The target is translation initiation factor IF-1 from Verrucomicrobiota.

Target sequence: MAREDAIKAEGSVVEALPNTVYRVELANGHQVMAHFKRRAMAREIRLVPGDKVILEMTPFDLSTGCIIWNQEKV

Starting minibinder sequence: SPEEEIKEVKLAFEIIIILIEQAGDEKQAIRFFKKIVKRFARASPPVKRVIKKAAKKFKKKVDNHPKLKKAVEEFLSQ

Computed backbone of the complex, before any changes:
Amino acid sequence: MAREDAIKAEGSVVEALPNTVYRVELANGHQVMAHFKRRAMAREIRLVPGDKVILEMTPFDLSTGCIIWNQEKV
Amino acid sequence: SPEEEIKEVKLAFEIIIILIEQAGDEKQAIRFFKKIVKRFARASPPVKRVIKKAAKKFKKKVDNHPKLKKAVEEFLSQ
Repeated sequence: MAREDAIKAEGSVVEALPNTVYRVELANGHQVMAHFKRRAMAREIRLVPGDKVILEMTPFDLSTGCIIWNQEKV
Repeated sequence: SPEEEIKEVKLAFEIIIILIEQAGDEKQAIRFFKKIVKRFARASPPVKRVIKKAAKKFKKKVDNHPKLKKAVEEFLSQ
């Protein structure tokens, strides 16, 4: 039910925040507070400003989301 | 607040355009549009009028996506 409502949008990391939260910016400049959907990714991956991600969002709260993919660098 | 509801609806329409431009997934965009208009179905009449005005502008921006455009037209005909 909630998963049917979810959308996937590309974004870029603007800032790493405390508690493994990231501020992510969409193409229109809207900023979303996001965390990795999976705990294993949150433990293993540290994102920096400029990193590309895919957010999973819902129509119920456009200010938050989950990171479900990140572009690896190096 | 009514001002925040209007701002959020306009933001949602901008996000729908991003979704189409990034992936071309019209089905995801239509689902999101329908959920957004449903979420604001109980907005006050002044807010609903502004939402419909924004949807008319949004319809022009999605002319090249006929299924999404149809969903917007169905909303506006209510």

Every structure and every effect on binding described here is predicted by computation, not measured.

## Trial 1

In the binder's first helix, E8 touches the target's L62, and L11 lies against its H30 and L62. What do E8->D and L11->N do to the parent, the best design so far?

Result: Predicted binding is much weaker, and the model cannot place the binder reliably. Polar asparagine probably covers the target's L62 poorly, though E8->D may contribute. The starting design remains the parent.

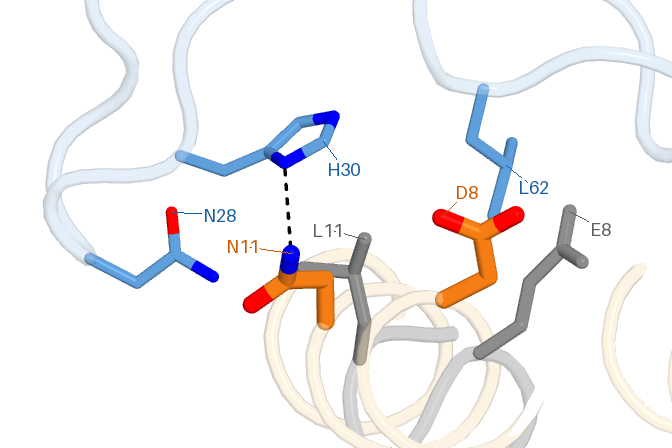
L11->N and E8->D near the target's N28, H30 and L62, with old side chains gray, new ones orange and target residues blue. Throughout, dashed lines are the polar contacts of just the one model drawn; the description keeps to bonds found in a majority of the models.

## Trial 2

Binder Q28, in the second helix, touches the target's I7 and hydrogen-bonds to its K8 backbone. What if Q28->K accompanies L11->E?

Result: By the model, this variant is far less likely to bind and has no dependable pose. A charge replacing L11's hydrophobic contact is a plausible cause. Neither swap is kept.

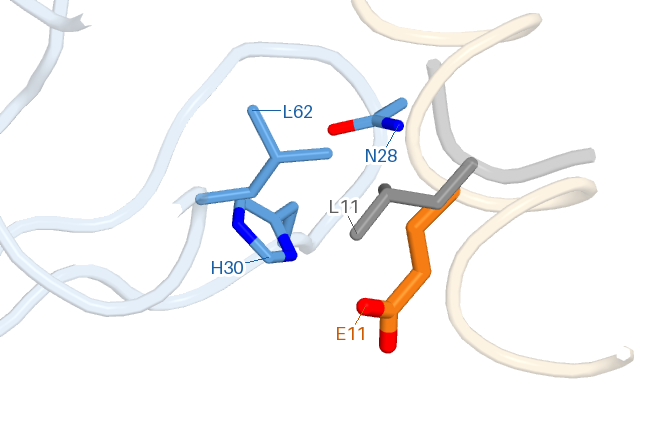
L11->E near the target's N28, H30 and L62.

## Trial 3

Binder A12 grazes the target's L62, I18 meets its A27 and N28, I36 meets its P59, and I30 makes no lasting contact. How do A12->Y, I18->L, I30->A and I36->V fare?

Result: The set is rejected, with much weaker predicted binding. Without a trustworthy pose, contacts cannot single out a cause.

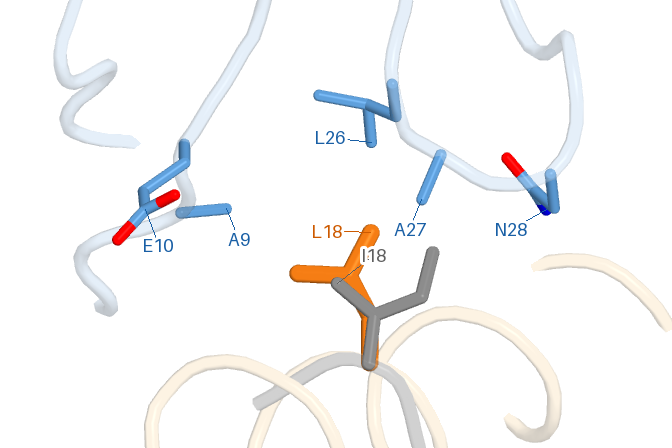
I18->L, overlaid on the parent's pose, near the target's L26, A27 and N28.

## Trial 4

Binder E14 hydrogen-bonds to the target's N28, F32 covers its I7, P59 and L62, and R39 bonds to its P59 and F60 backbone. What follows from E14->T, F32->L and R39->Y, plus A12->L beside the target's L62?

Result: Predicted binding falls sharply, and placement is again uncertain. Several anchors change together, so blame cannot be divided. The parent stays.

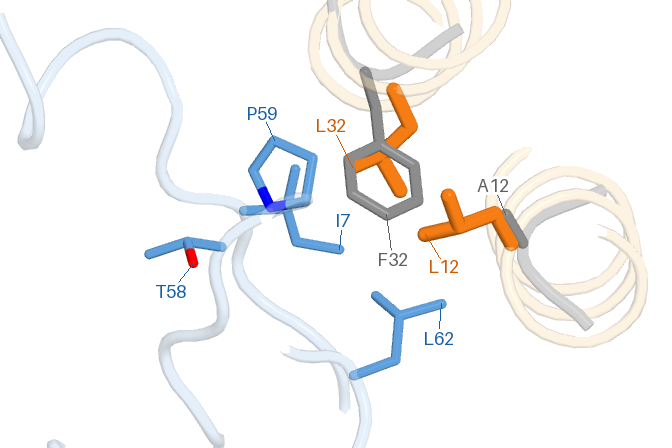
F32->L and A12->L, overlaid on the parent's pose, near the target's I7, T58, P59 and L62.

## Trial 5

Binder R31 only brushes the target's E4 and A6. What happens with R31->I and L11->W, which puts a large ring at the target's H30 and L62?

Result: The model finds binding far less likely and settles on no reliable pose. Tryptophan may be too bulky for the leucine site. Both swaps are dropped.

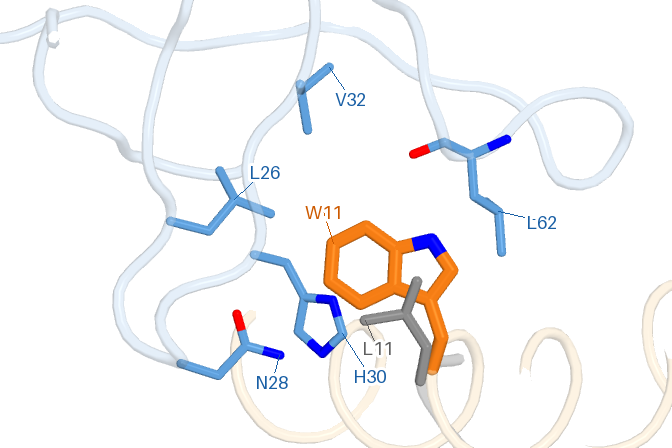
L11->W near the target's L26, H30, V32 and L62.

## Trial 6

Binder K35 forms a salt bridge with the target's D5 and touches its P59, while I51, in the third helix, has no steady target contact. What do K35->A and I51->V bring?

Result: Predicted binding is stronger, and this becomes the parent. A35 still touches the target's P59. Binder Q22 gains a hydrogen bond to the target's K8 backbone, and binder E8 leaves the target's L62. The salt bridge appears dispensable, perhaps because water competes well for exposed charges, but neither swap can claim the gain alone.

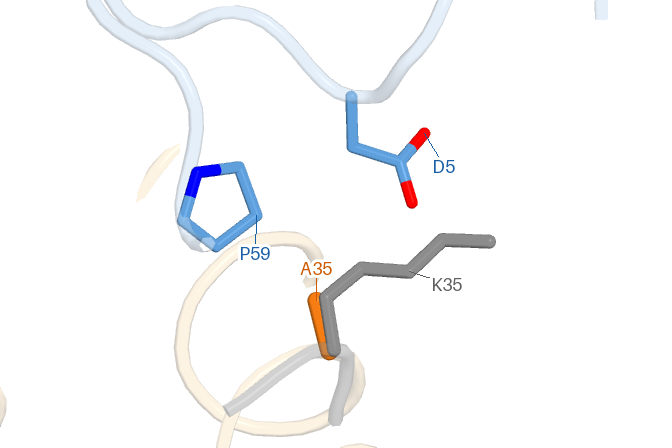
K35->A near the target's D5 and P59.

## Trial 7

Binder L19 rests on I7 and A9 in a target strand. What is the effect of L19->V?

Result: The model rates binding more likely, so V19 is carried forward. Valine keeps both contacts. Binder I15 trades the target's L62 for its I7 and M57, and binder Q28 reaches the target's A6, while Q22 gives up its recent bond. The shorter side chain probably lets the helix settle more comfortably against the strand.

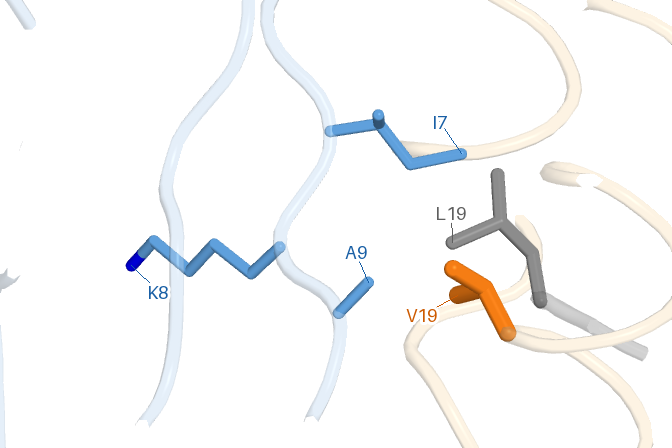
L19->V near the target's I7, K8 and A9.

## Trial 8

Binder A12 hardly reaches the target's L62. What does A12->Y do on its own?

Result: Predicted binding is much weaker, and alanine stays. Tyrosine touches the target's P59 and L62 and hydrogen-bonds to the P59 backbone. However, binder F32 loses the target's L62, and binder I36 loses its P59. The ring seems to wedge into space needed for the second helix to meet this loop, so its added contacts come at a cost.

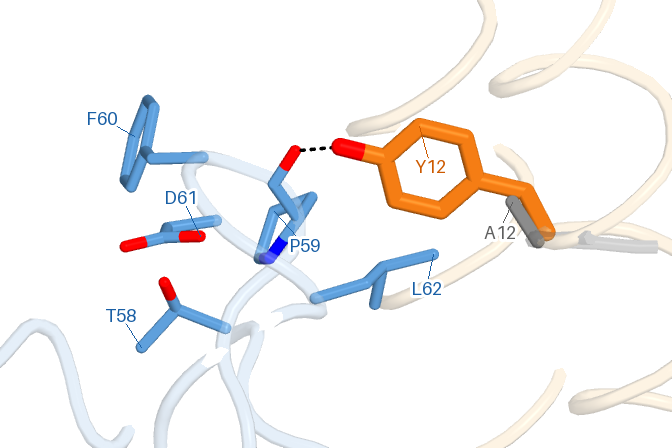
A12->Y beside the target's loop from T58 to L62.

## Trial 9

What if A12->Y is paired with I18->L, where the binder meets the target's A27 and N28?

Result: This pair is also far less likely to bind than the parent, by the model, and is discarded. L18 retains isoleucine's partners, while Y12 brings the same losses as before. The tyrosine is the likely cause.

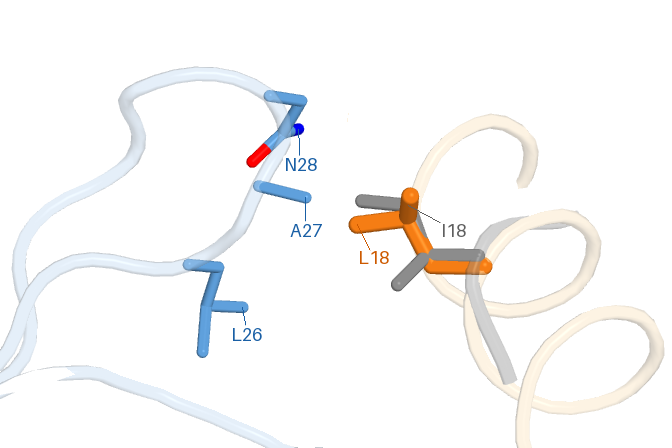
I18->L near the target's L26, A27 and N28.

## Trial 10

Binder V19 touches the target's I7 and A9, Q28 bonds to its K8 backbone, and I36 and R39 hold its P59. How do V19->I, Q28->D, I36->V and R39->F fare together?

Result: Predicted binding drops steeply, leaving the parent unchanged. I19 loses the target's A9, the shorter D28 and V36 scarcely reach the target, and F39 touches its F60 without a hydrogen bond. The harm is probably shared among these losses.

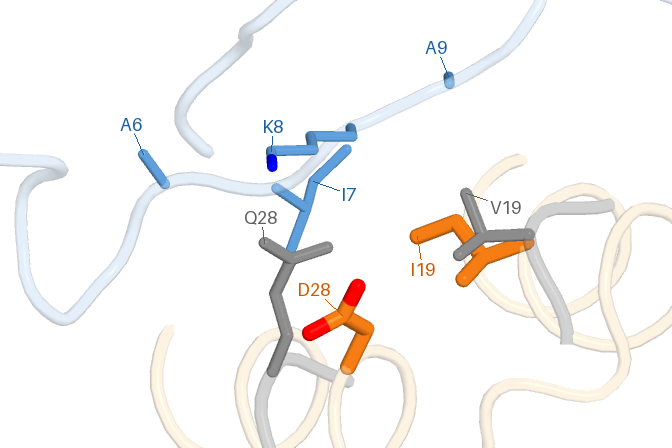
V19->I and Q28->D near the target's A6, I7, K8 and A9.

## Trial 11

Binder E14 and R39 hydrogen-bond to the target's N28 and P59 backbone, respectively. What comes of E14->I and R39->H?

Result: Binding becomes much less likely in the model, and neither swap survives. I14 still touches the target's N28, and H39 its F60, but both bonds vanish. Isoleucine's side chain cannot hydrogen-bond, and histidine probably lacks arginine's reach.

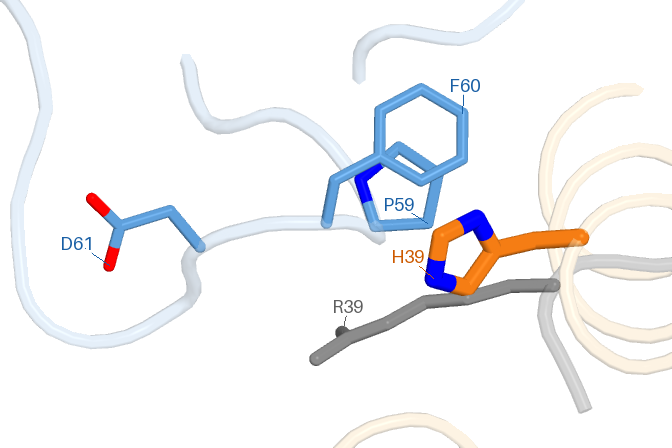
R39->H near the target's P59, F60 and D61.

## Trial 12

Binder Q28 lies along the target's A6, I7 and K8, bonding to the K8 backbone, while E26 has no steady partner there. What do E26->D and Q28->K do?

Result: Predicted binding is weaker, so the parent stands. K28 only skims the target's A6 and I7. Losing glutamine's bond without a replacement may explain the decline, though E26->D could matter too.

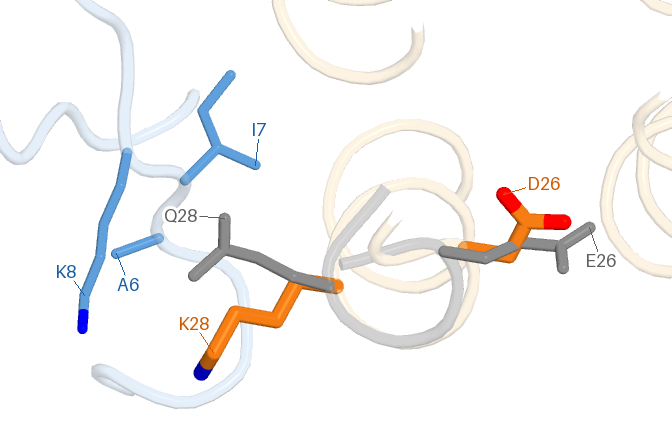
Q28->K and E26->D near the target's A6, I7 and K8.

## Trial 13

Binder Q28 and R31 bond to the target's backbone at K8 and E4, respectively, while A29 and K34 make no lasting contact. What about Q28->K with A29->L, R31->A and K34->R?

Result: Predicted binding is stronger, and all four swaps enter the parent. K28 now hydrogen-bonds to the target's R3 backbone, A31 touches its D5, and L29 grazes its I7. R34 stays out of contact. Removing the long R31 may let the target's N-terminal segment approach the lysine. Q28->K appears to depend on its neighbors, and no single swap earns the credit.

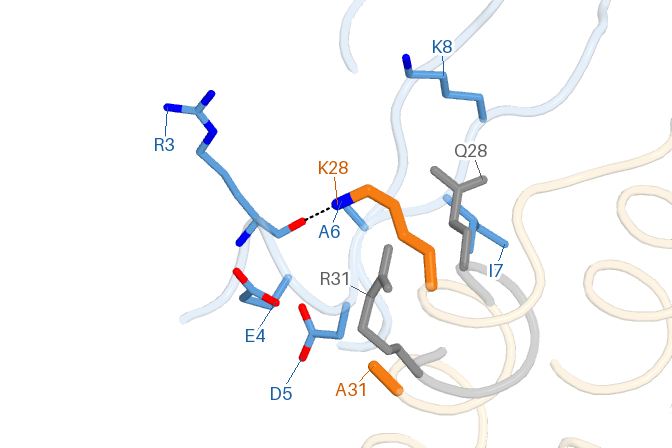
Q28->K and R31->A near the target's R3 through K8.

## Trial 14

Binder K28 bonds to the target's R3, and the alanines at 12, 31 and 35 face its L62, D5 and P59, respectively. What is the outcome of A12->R, K28->A, A31->H and A35->L?

Result: The model judges binding far less likely, and the set is dropped. R12 bonds to the target's P59 backbone, H31 bonds to its D5, and L35 reaches its F60. Yet the R3 bond disappears, and binder L11 and V19 lose the target's L62 and A9. Enlarging the alanines may disturb the fit.

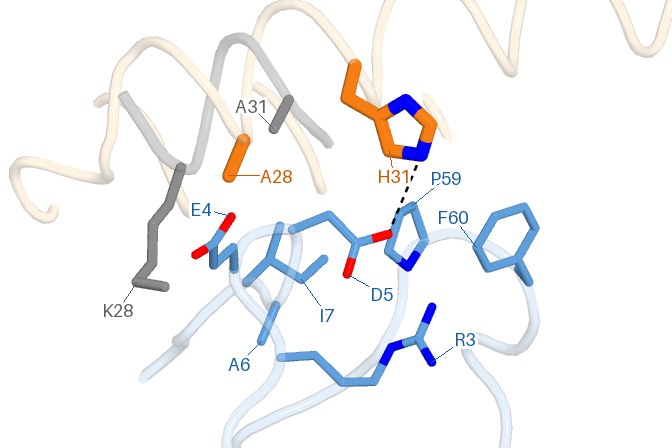
K28->A and A31->H near the target's R3 through I7.

## Trial 15

Binder Q22 hydrogen-bonds to the target's E10 backbone, and A31 touches its D5. How does the design respond to Q22->F and A31->M?

Result: Both are rejected, as predicted binding is far weaker. F22 moves to the target's K8 and I54, and M31 touches its E4 and D5. The new contacts probably cannot repay the lost backbone bond, though methionine's bulk may also hurt.

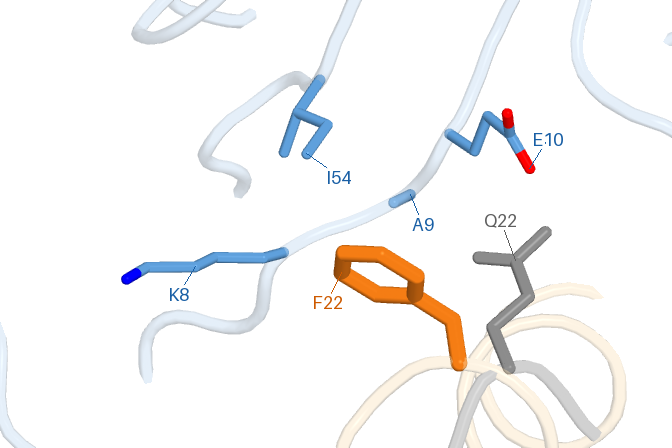
Q22->F near the target's K8, A9, E10 and I54.

## Trial 16

Binder R39 bonds to the target's P59 backbone and leans on its F60. What does R39->E do alone?

Result: Predicted binding weakens greatly, so arginine remains. E39 keeps the contact with the target's F60 but loses the bond, and binder I36 slips off the target's P59. Glutamate cannot donate a hydrogen bond to a backbone carbonyl, and the target's nearby D61 may repel it. Arginine's long reach as a donor likely matters, consistent with the tyrosine, phenylalanine and histidine variants.

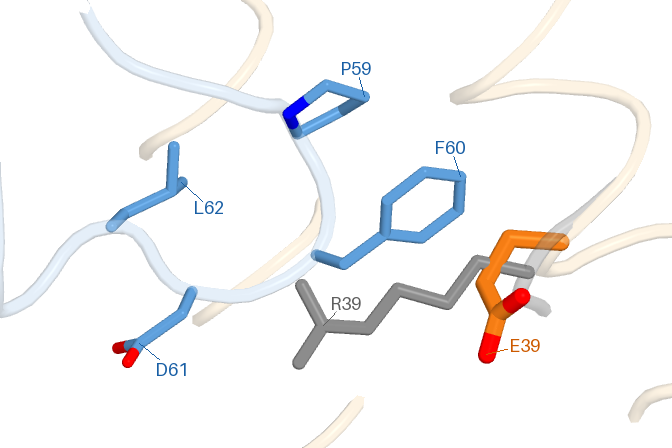
R39->E near the target's P59, F60, D61 and L62.

## Trial 17

Binder E14 bonds to the target's N28, V19 and L29 border its I7, and A31 meets its D5. What follows from E14->K, V19->L, L29->Q and A31->I?

Result: This variant is much less likely to bind, by the model, and is set aside. K14 loses the bond and Q29 drifts out of contact, while L19 keeps valine's partners and I31 adds the target's E4. The missing bond and the reversal of trial 7 are both plausible costs.

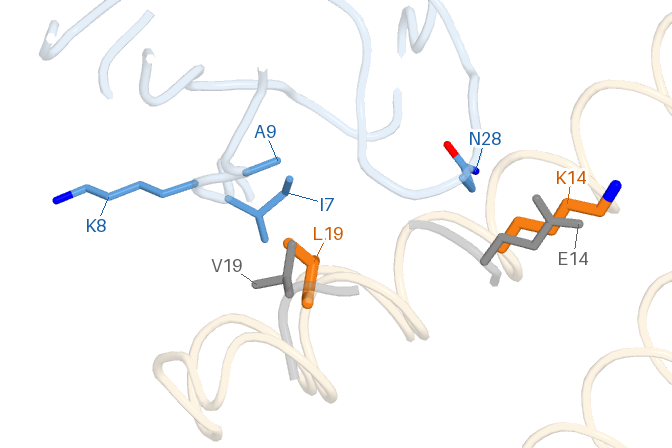
V19->L and E14->K near the target's I7, K8, A9 and N28.

## Trial 18

Binder F32 spans the target's I7, T58 and P59, L29 grazes its I7, and E14 and K28 bond to its N28 and R3. How do E14->Q, K28->E, L29->Y and F32->L perform?

Result: Predicted binding is much weaker, and the parent is retained. Q14 preserves its bond, but E28 and Y29 lose steady contact, and L32 touches only the target's I7. Leucine seems too small to bridge strand and loop, and glutamate may suit the target's acidic E4 and D5 poorly.

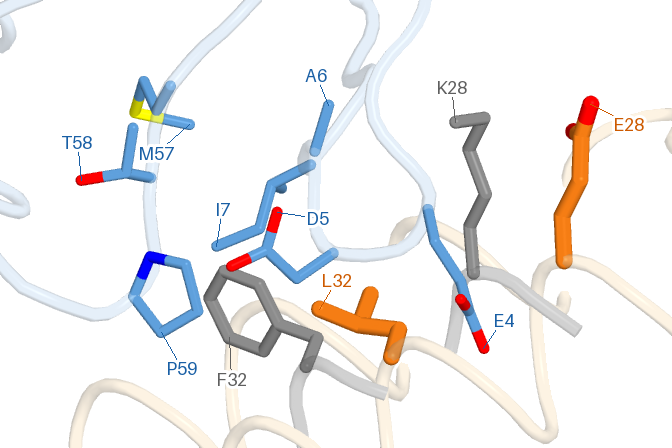
F32->L and K28->E near the target's E4, D5, I7, T58 and P59.

## Trial 19

Binder L11 still lies against the target's H30 and L62. What does L11->Y do by itself?

Result: The model makes binding far less likely, so leucine stays. Tyrosine keeps both partners and adds a bond to the target's L62 backbone, but binder I15 loses the target's L26. The ring may displace the helix. Together with the asparagine, glutamate and tryptophan variants, this suggests a site suited to a medium-sized hydrophobic side chain.

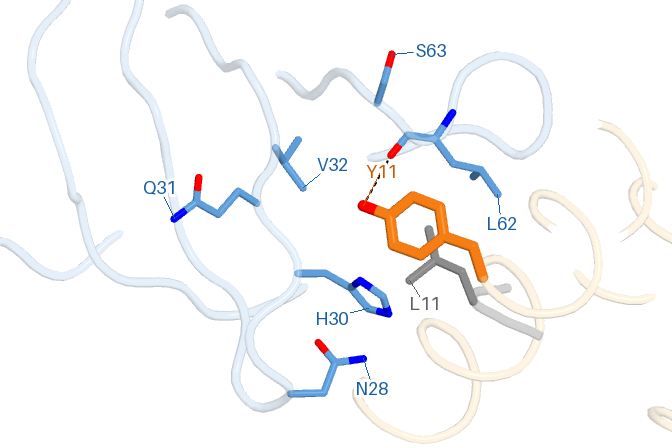
L11->Y near the target's N28, H30, V32 and L62.

## What the target wants

The best design comes from trial 13 and carries L19->V, Q28->K, A29->L, R31->A, K34->R, K35->A and I51->V. Its predicted binding is much stronger than the starting design's, and its interface is modelled with confidence.

Final sequence: SPEEEIKEVKLAFEIIIIVIEQAGDEKKLIAFFRAIVKRFARASPPVKRVVKKAAKKFKKKVDNHPKLKKAVEEFLSQ

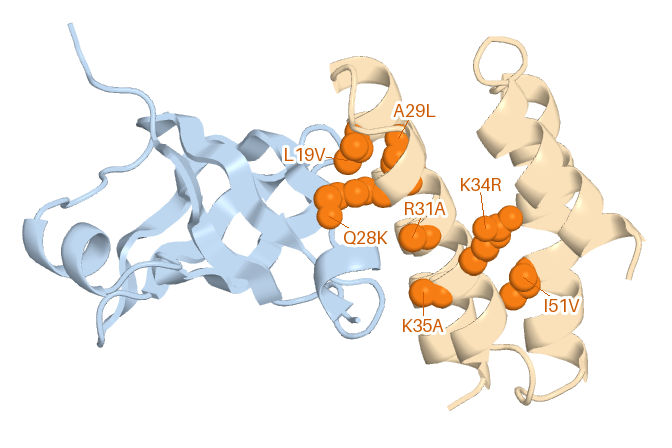
The final complex, with the target pale blue, the binder pale orange and side chains that differ from the start as orange spheres.

The predictions favor a closely fitted hydrophobic center. On the binder's first helix, L11 covers the target's H30 and L62, I15 its L26 and L62, I18 its A27 and N28, and the compact V19 its I7 and A9. On the second, aromatic F32 spans the target's I7, T58 and P59, with I36 also on P59.

Around this center they favor hydrogen bonds: binder E14 to the target's N28, and binder Q22, K28 and R39 to the target's backbone at E10, R3 and P59. Binder positions 12, 31 and 35 do best as alanine in the designs tried.

The best-supported preferences, each tested by a single swap, are for L11, A12, V19 and R39. The others rest on combined swaps or modelled contacts. The predictions argue against bulky rings at binder positions 11 and 12, an acid at 39, and gaining new contacts at the expense of the existing fit.